Researcher: Which surface does this antibody Fv cover on its target, the polygalacturonase inhibitor-like protein from Nelumbo nucifera?

The target sequence is MLSGKIPKSFGHLNCEELYLSSNKLTGDASILLRENATMTSMILSWNRLDYDLSKIKFAKNLAFLDLSHNRIRRSIPKQITELDNLQLGYNLLCGMIPFGGKVQQLGARSFVHNLCLRGAPLPDCN

The starting design is VH: QVQLVESGGGLVKPGGSLRLSCAASGFTLSDKEMNWVRQAPGKGLEWVGRIRTLGGIDTTDHAAPVKGRFAISRDDSENTLYLQMNSLKTEDTAVYYCTTTGFVGYFNYYLYFDVWGQGTMVTVSS VL: DIQMTQSPSSLSASVGDRVTITCRAGQSVENDLNWYQQKPGKAPKLLIYAASNLQSGVPSRFSGSGSGTDFTLTISSLQREDFATYYCQQILYLTSFGGGTKVEIK

Predicted starting complex, target first:
Amino acid sequence: MLSGKIPKSFGHLNCEELYLSSNKLTGDASILLRENATMTSMILSWNRLDYDLSKIKFAKNLAFLDLSHNRIRRSIPKQITELDNLQLGYNLLCGMIPFGGKVQQLGARSFVHNLCLRGAPLPDCN
Amino acid sequence: QVQLVESGGGLVKPGGSLRLSCAASGFTLSDKEMNWVRQAPGKGLEWVGRIRTLGGIDTTDHAAPVKGRFAISRDDSENTLYLQMNSLKTEDTAVYYCTTTGFVGYFNYYLYFDVWGQGTMVTVSS
Amino acid sequence: DIQMTQSPSSLSASVGDRVTITCRAGQSVENDLNWYQQKPGKAPKLLIYAASNLQSGVPSRFSGSGSGTDFTLTISSLQREDFATYYCQQILYLTSFGGGTKVEIK
Repeated sequence: MLSGKIPKSFGHLNCEELYLSSNKLTGDASILLRENATMTSMILSWNRLDYDLSKIKFAKNLAFLDLSHNRIRRSIPKQITELDNLQLGYNLLCGMIPFGGKVQQLGARSFVHNLCLRGAPLPDCN
Repeated sequence: QVQLVESGGGLVKPGGSLRLSCAASGFTLSDKEMNWVRQAPGKGLEWVGRIRTLGGIDTTDHAAPVKGRFAISRDDSENTLYLQMNSLKTEDTAVYYCTTTGFVGYFNYYLYFDVWGQGTMVTVSS
Repeated sequence: DIQMTQSPSSLSASVGDRVTITCRAGQSVENDLNWYQQKPGKAPKLLIYAASNLQSGVPSRFSGSGSGTDFTLTISSLQREDFATYYCQQILYLTSFGGGTKVEIK
């Protein structure tokens, strides 16, 4: 069971897919998200990651990102419209879901169980 | 080994109150989303509510029929889950189970109710 | 709260019969629909997850299908150990169960 913060050296990994789910990783995943030019898929679900998603820019080749079941906070940045798939369920997110790209095709599953997310693909309030 | 044991059931009159306990062993309750599920005699399963920790803060959700009357809490030092039931009605008569939310499938992507207790019987009758 | 309507509420069948149980959600639950089997005095056992995926250790005579609002559990050739009550559960939103289907021996 891995714990602690993601090492800065992981930003330089030369692989296409990274699977670090179901660990006790804490802190900020921004190094992986911003600096890795070769990764297309990152599965970081079921950890204790806790940072402000609204300030993150995504690496150009990143297409699939799973951050579900963490402690990710604040709002969802418009840059998620650049991703092919995103899983953000079970976090601490709030605000409008960005419109555009493939976001509205992801299904409600990608956004459910947050603090106060609203907008498609979530159903209207009820 | 992982185990859940409910207690505190009994006979109570309409309008009364009762507190159920669910003692956990083999795992830490605060690491899991915990649920209460009830089953009226000869009837089906009915989800009652859940408790989970979001950003260090306990968050509860309840099914509509019990919202405002039931409250879920946890004592981390005793590793025990509670269900406080107030303003009881005859339709609350059921066996009450506590259960964990677990995961299954490829990369643990899907959720289900994993560990169940044996149940404790609550009878609400004049 | 999402209403899950399960039918039939009970059925009688013989060993070898094909059994079909349906579950309808009041709004789309995508594919986050589980099927459980429960025998008297026992905890429910997961059979199918994500509408159609067979849980490890569950016999291949069980299958699930559907998405969105309409789902089906099928037992292709009923066995003696399959006489039980079956529940669907949506878990996309705050979870809810169907009313159950009791499968009894004829």

Modeller: A patch of strands and loops bearing Tyr19, Trp46 and Tyr90, plus a short helix holding Ala108 and Arg109. Structures and binding outcomes alike come from a computer model of the interface, not from measurement. Numbering is sequential along each chain; H: and L: mark the binder's heavy and light chains, and unprefixed residues are the target's.

Researcher: H:Phe107, in CDR-H3, rests against Tyr19. What does H:F107A do to affinity?

Modeller: Predicted affinity stays about the same, so the starting design remains the baseline, our best so far. Alanine still touches Tyr19, and H:Asn108 gains a hydrogen bond to Ser22. The ring seems dispensable.

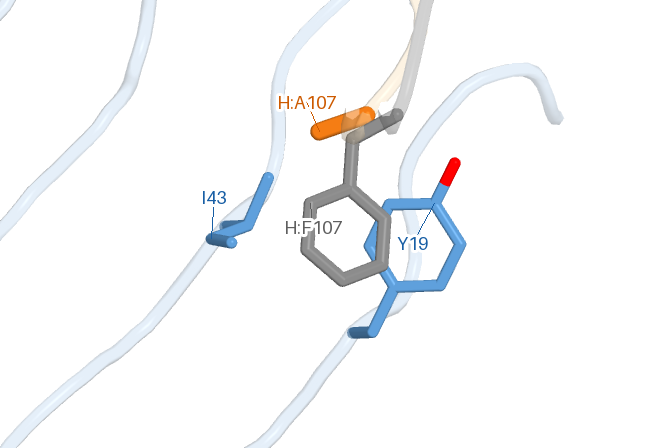
H:F107A beside Tyr19 and Ile43, with the old side chain gray, the new one orange and target residues blue. The close-ups each come from a single predicted structure, whose polar contacts are dashed; the discussion ignores those that don't recur across predictions.

Researcher: H:Phe103 lies against Trp46, while L:Ile91 grazes His113. True or false: H:F103P+L:I91L would outperform the baseline.

Modeller: True, by prediction, and it becomes the baseline. Both new residues keep those contacts, while H:Arg52 leaves Tyr90 and hydrogen-bonds to the His113 backbone. Proline may stiffen CDR-H3, but neither swap can be credited separately.

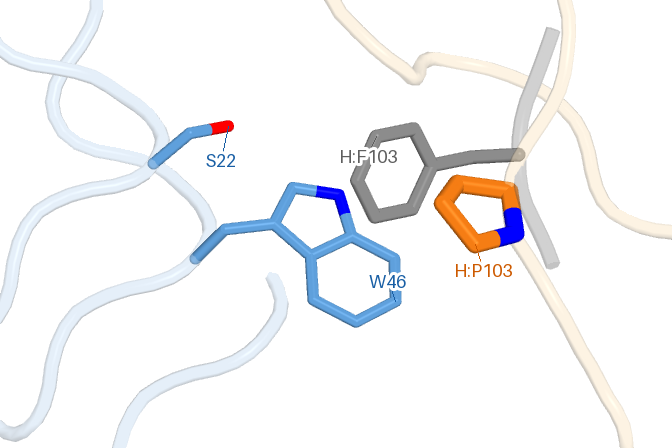
H:F103P with Ser22 and Trp46.

Researcher: H:Tyr109 packs against Gln87 and Arg109, hydrogen-bonding to the arginine through both side chain and backbone. Is H:Y109M a poorer binder?

Modeller: Yes, a poorer predicted binder, so it is dropped. Only the backbone bond survives. Flexible methionine probably cannot replace the flat ring and its hydroxyl.

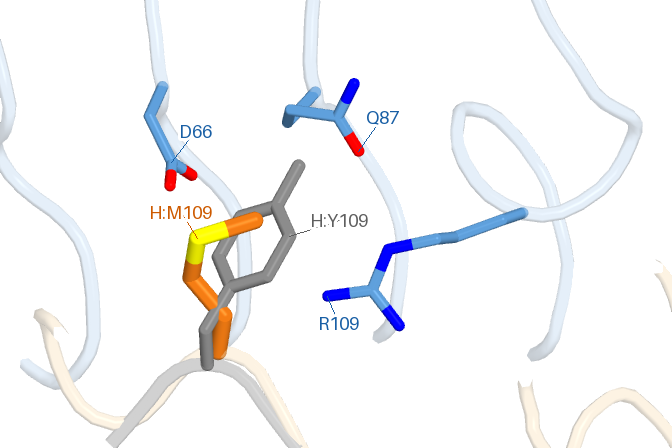
H:Y109M with Asp66, Gln87 and Arg109.

Researcher: H:Phe107 meets Tyr19; L:Glu30 sits against Gly107 and Ala108, bonding to the latter's backbone. Does H:F107Y+L:E30W make a better or worse binder?

Modeller: A far worse one computationally, and the baseline stands. No reliable pose emerges. Tryptophan cannot accept hydrogen bonds as glutamate does, a plausible cause, though the tyrosine may contribute.

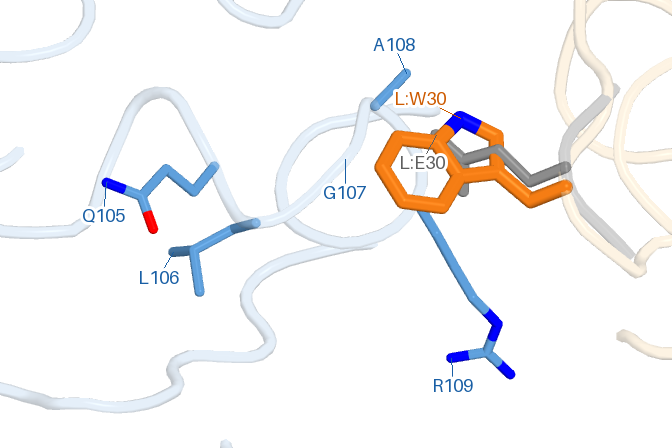
L:E30W laid onto the baseline pose, near Gly107, Ala108 and Arg109.

Researcher: H:Leu54 touches the target's Leu92, and L:Tyr93 covers Ala108, Val112 and Pro123. Would H:L54I+L:Y93G be a step backward?

Modeller: Yes, predicted binding worsens greatly, so neither swap stays. The model cannot place this mutant confidently. Glycine would uncover a hydrophobic patch and loosen CDR-L3, although isoleucine's branching could also matter.

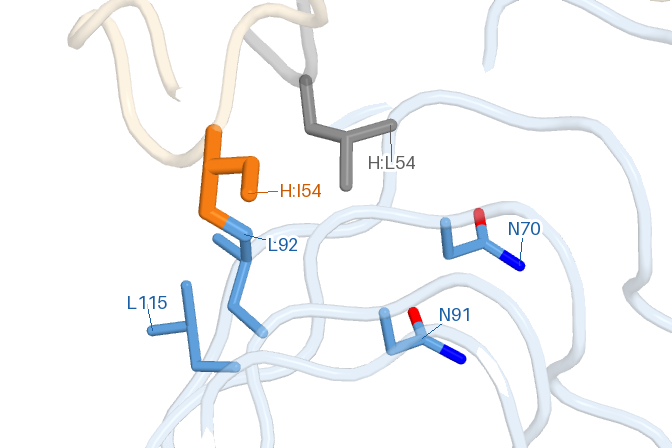
H:L54I with the target's Asn70, Asn91, Leu92 and Leu115.

Researcher: H:Leu111 nestles among Trp46, His69 and Tyr90. Predict the consequence of H:L111E for target engagement.

Modeller: Stronger engagement is expected, making this the new baseline. Glutamate keeps the packing, hydrogen-bonds to His69 and forms a salt bridge with Arg109. Elsewhere, H:Asp31 pairs with Arg48, though H:Tyr109 loses its side-chain bond to Arg109. The pocket looks aromatic but has polar edges, which likely suits a short carbon stem tipped with negative charge.

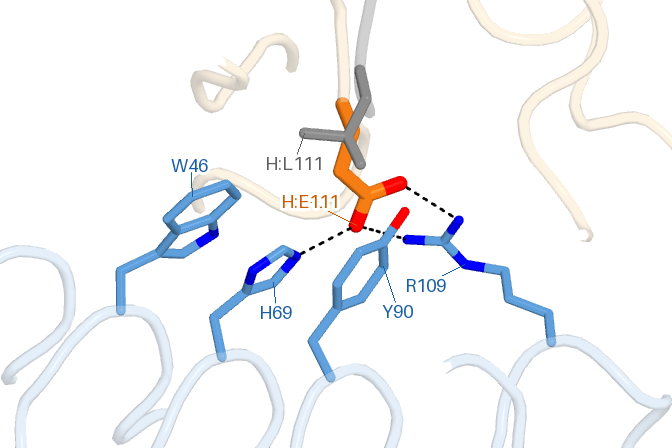
H:L111E among Trp46, His69, Tyr90 and Arg109.

Researcher: H:Asn108 hydrogen-bonds to Tyr19, Ser22 and, through its backbone, Trp46. L:Leu92 contacts Ala108, Arg109 and Val112, with a backbone bond to His113. What does H:N108D+L:L92R do to affinity?

Modeller: It sharply reduces predicted affinity, leaving no trustworthy pose, and is discarded. Aspartate gives up the amide's hydrogen-bond donor, while arginine brings positive charge beside Arg109. Either could be responsible.

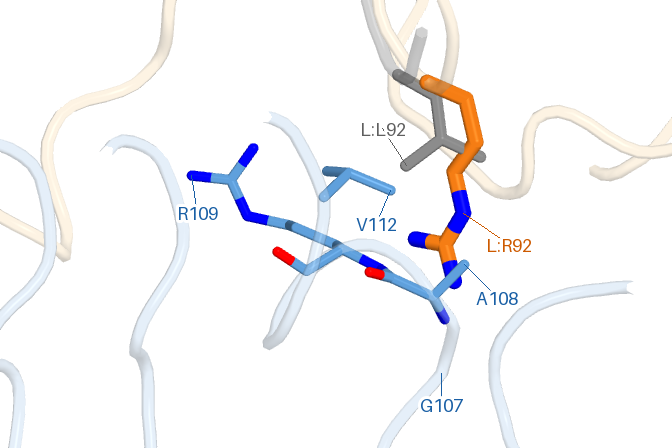
L:L92R laid onto the baseline pose, near Gly107, Ala108, Arg109 and Val112.

Researcher: H:Glu33 only brushes Tyr90. True or false: H:E33Q would beat the baseline.

Modeller: False, it is predicted to fall far short, so glutamate stays. Glutamine brushes Tyr90 too, and H:Tyr109 gains contact with Asp66, but the salt bridge between H:Glu111 and Arg109 disappears. The charge may organize neighboring loops; its direct contact does not explain the loss.

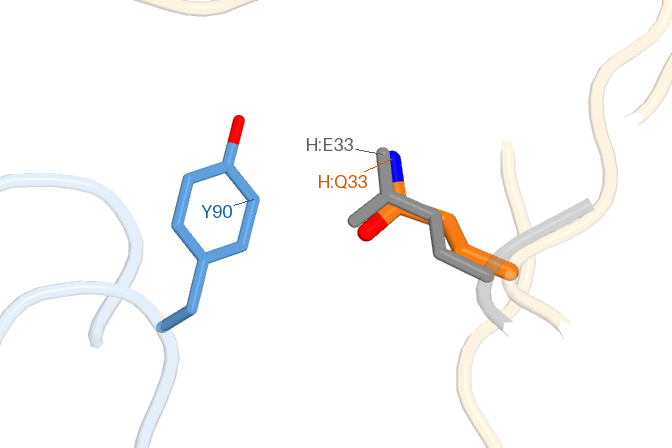
H:E33Q beside Tyr90.

Researcher: H:Leu54 now leans on Arg71 and the target's Leu92, and H:Pro103 on Trp46. Is H:L54F+H:P103F a poorer binder?

Modeller: Yes, much poorer in the model, and the baseline holds. Both rings keep those contacts, and H:Phe103 also reaches His69. However, H:Glu111 loses its Trp46 packing and trades its His69 bond for one to Tyr90, while H:Asn108 releases Ser22. The added bulk may displace better interactions.

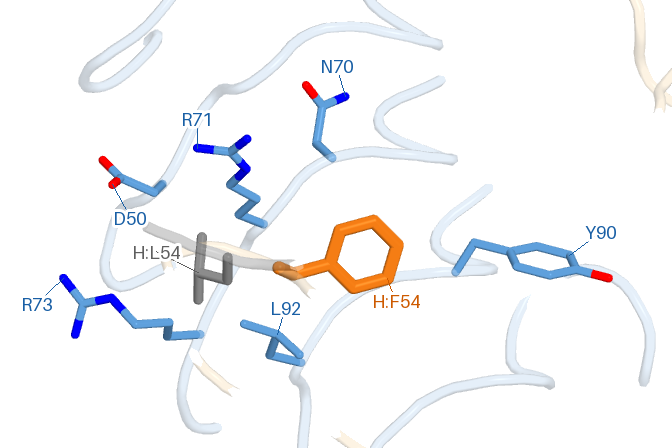
H:L54F with the target's Arg71, Tyr90 and Leu92.

Researcher: H:Asp31 forms a salt bridge with Arg48, and L:Glu30 bonds to the backbone of Ala108 and Arg109. Is binding better or worse with H:D31E+L:E30A?

Modeller: Far worse by prediction, with no dependable pose, so we keep the baseline. The heavy-chain swap preserves charge but adds length; the light-chain swap removes a carboxylate. I suspect the latter, though this pair cannot settle it.

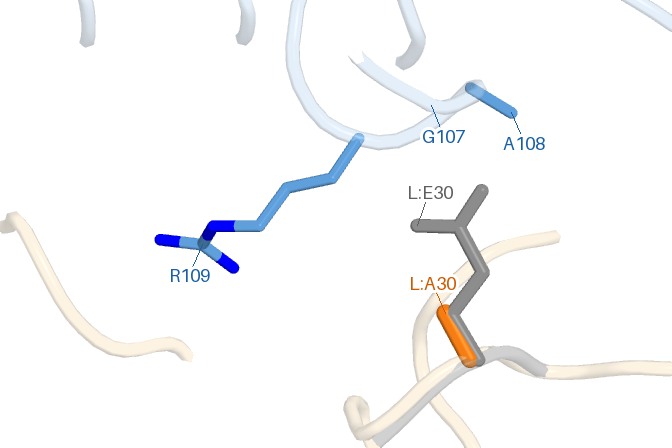
L:E30A laid onto the baseline pose, near Gly107, Ala108 and Arg109.

Researcher: Besides those backbone bonds, L:Glu30 packs against Gly107 and Ala108. Would L:E30L alone be a step backward?

Modeller: Yes, a large predicted one, and it is set aside. Again the pose is uncertain. Leucine offers similar bulk but no hydrogen bonding, suggesting that the carboxylate matters, probably by capping exposed backbone NH groups at the helix start. That fits the tryptophan and alanine mutants too.

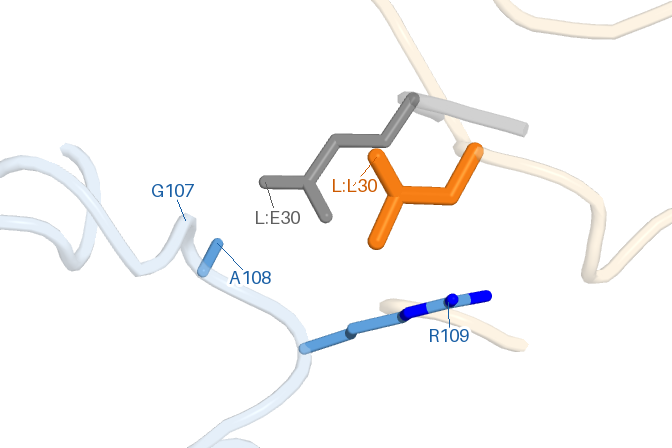
L:E30L with Gly107, Ala108 and Arg109.

Researcher: H:Arg52 hydrogen-bonds to the His113 backbone, and H:Gly102 skims Trp46. What do you predict for engagement with H:R52P+H:G102A?

Modeller: Probably stronger engagement, and this mutant becomes the baseline. Proline makes no lasting target contact and alanine still only skims Trp46, so contacts do not explain the gain. Both swaps restrict the backbone and might steady the loops, but their effects are not separated.

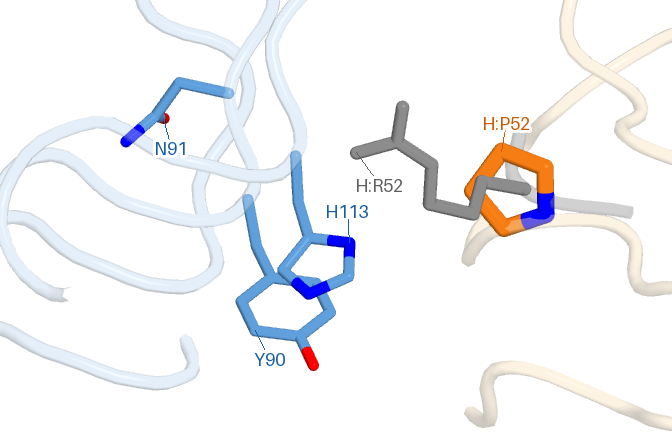
H:R52P with Tyr90, Asn91 and His113.

Researcher: H:Arg50 packs against and hydrogen-bonds to His113, while H:Tyr110 lies along Arg109. What does H:R50Y+H:Y110P do to affinity?

Modeller: Predicted affinity drops steeply, without a credible pose, and both swaps are rejected. Tyrosine may miss the histidine bond, while proline removes a ring from beside Arg109 and could distort CDR-H3.

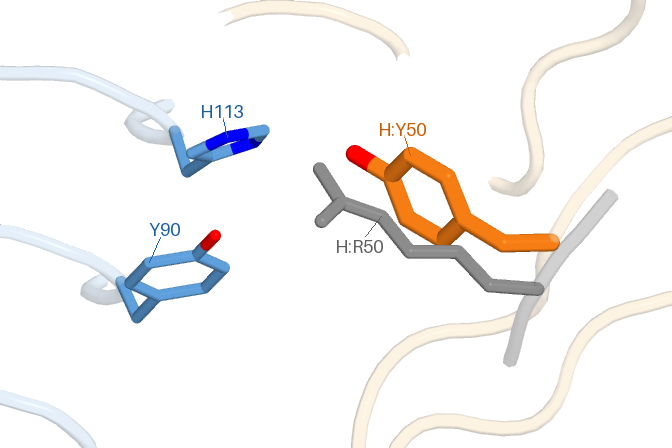
H:R50Y with Tyr90 and His113.

Researcher: H:Pro103 touches Trp46; H:Tyr109 packs against Gln87 and Arg109 and bonds to both. True or false: H:P103F+H:Y109W would outperform the baseline.

Modeller: False, it is expected to underperform, so the baseline stays. The pose shifts: phenylalanine spreads over Trp46, His69 and Tyr90, and tryptophan abandons the tyrosine's partners for Trp46 and Asp66. New contacts appear elsewhere, but H:Asp31 loses its salt bridges with Lys24 and Arg48. The larger rings may pry the binder from its better position.

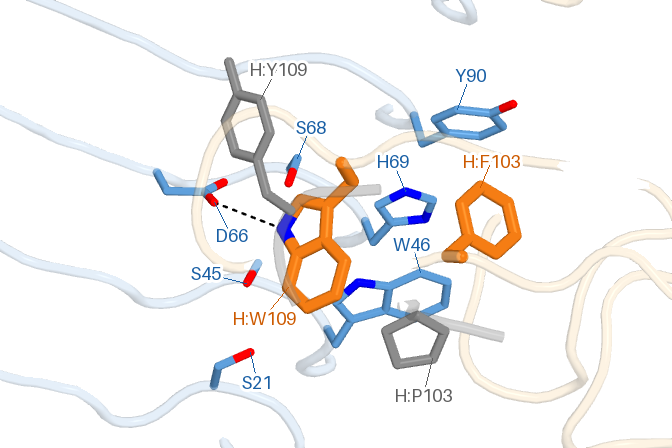
H:P103F+H:Y109W with target residues including Trp46, Asp66, His69 and Tyr90.

Researcher: Which design comes out best overall?

Modeller: The one carrying H:R52P+H:G102A+H:F103P+H:L111E+L:I91L. It is predicted to bind far better than the starting design, with a confidently modelled interface.

Its sequence is VH: QVQLVESGGGLVKPGGSLRLSCAASGFTLSDKEMNWVRQAPGKGLEWVGRIPTLGGIDTTDHAAPVKGRFAISRDDSENTLYLQMNSLKTEDTAVYYCTTTAPVGYFNYYEYFDVWGQGTMVTVSS VL: DIQMTQSPSSLSASVGDRVTITCRAGQSVENDLNWYQQKPGKAPKLLIYAASNLQSGVPSRFSGSGSGTDFTLTISSLQREDFATYYCQQLLYLTSFGGGTKVEIK

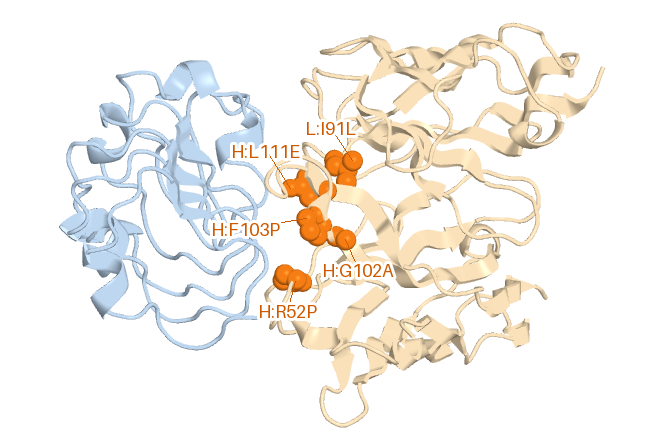
The final complex, with the target pale blue, the binder pale orange and changed side chains as orange spheres.

Researcher: What does this target want from a binder?

Modeller: The predictions favor acids and aromatic rings around Arg109: H:Glu111 and L:Asp32 form salt bridges, while H:Tyr109 and H:Tyr110 pack against it. Single swaps support a carboxylate at L:30 for the helix backbone, glutamate at H:111, tyrosine at H:109 and the negative charge at H:33.

With less certainty, they favor hydrophobic L:Leu92 and L:Tyr93 over Val112, the H:Asn108 amide near Tyr19 and Ser22, H:Arg50 at His113, and H:Asp31 facing Lys24 and Arg48. The loop-restricting H:Pro52, H:Ala102 and H:Pro103 appear helpful, though only in combinations, and H:107 tolerates alanine in the starting design.

They argue against removing the acids at L:30 and H:33 and, more tentatively, against adding positive charge beside Arg109 or crowding Trp46 with large rings.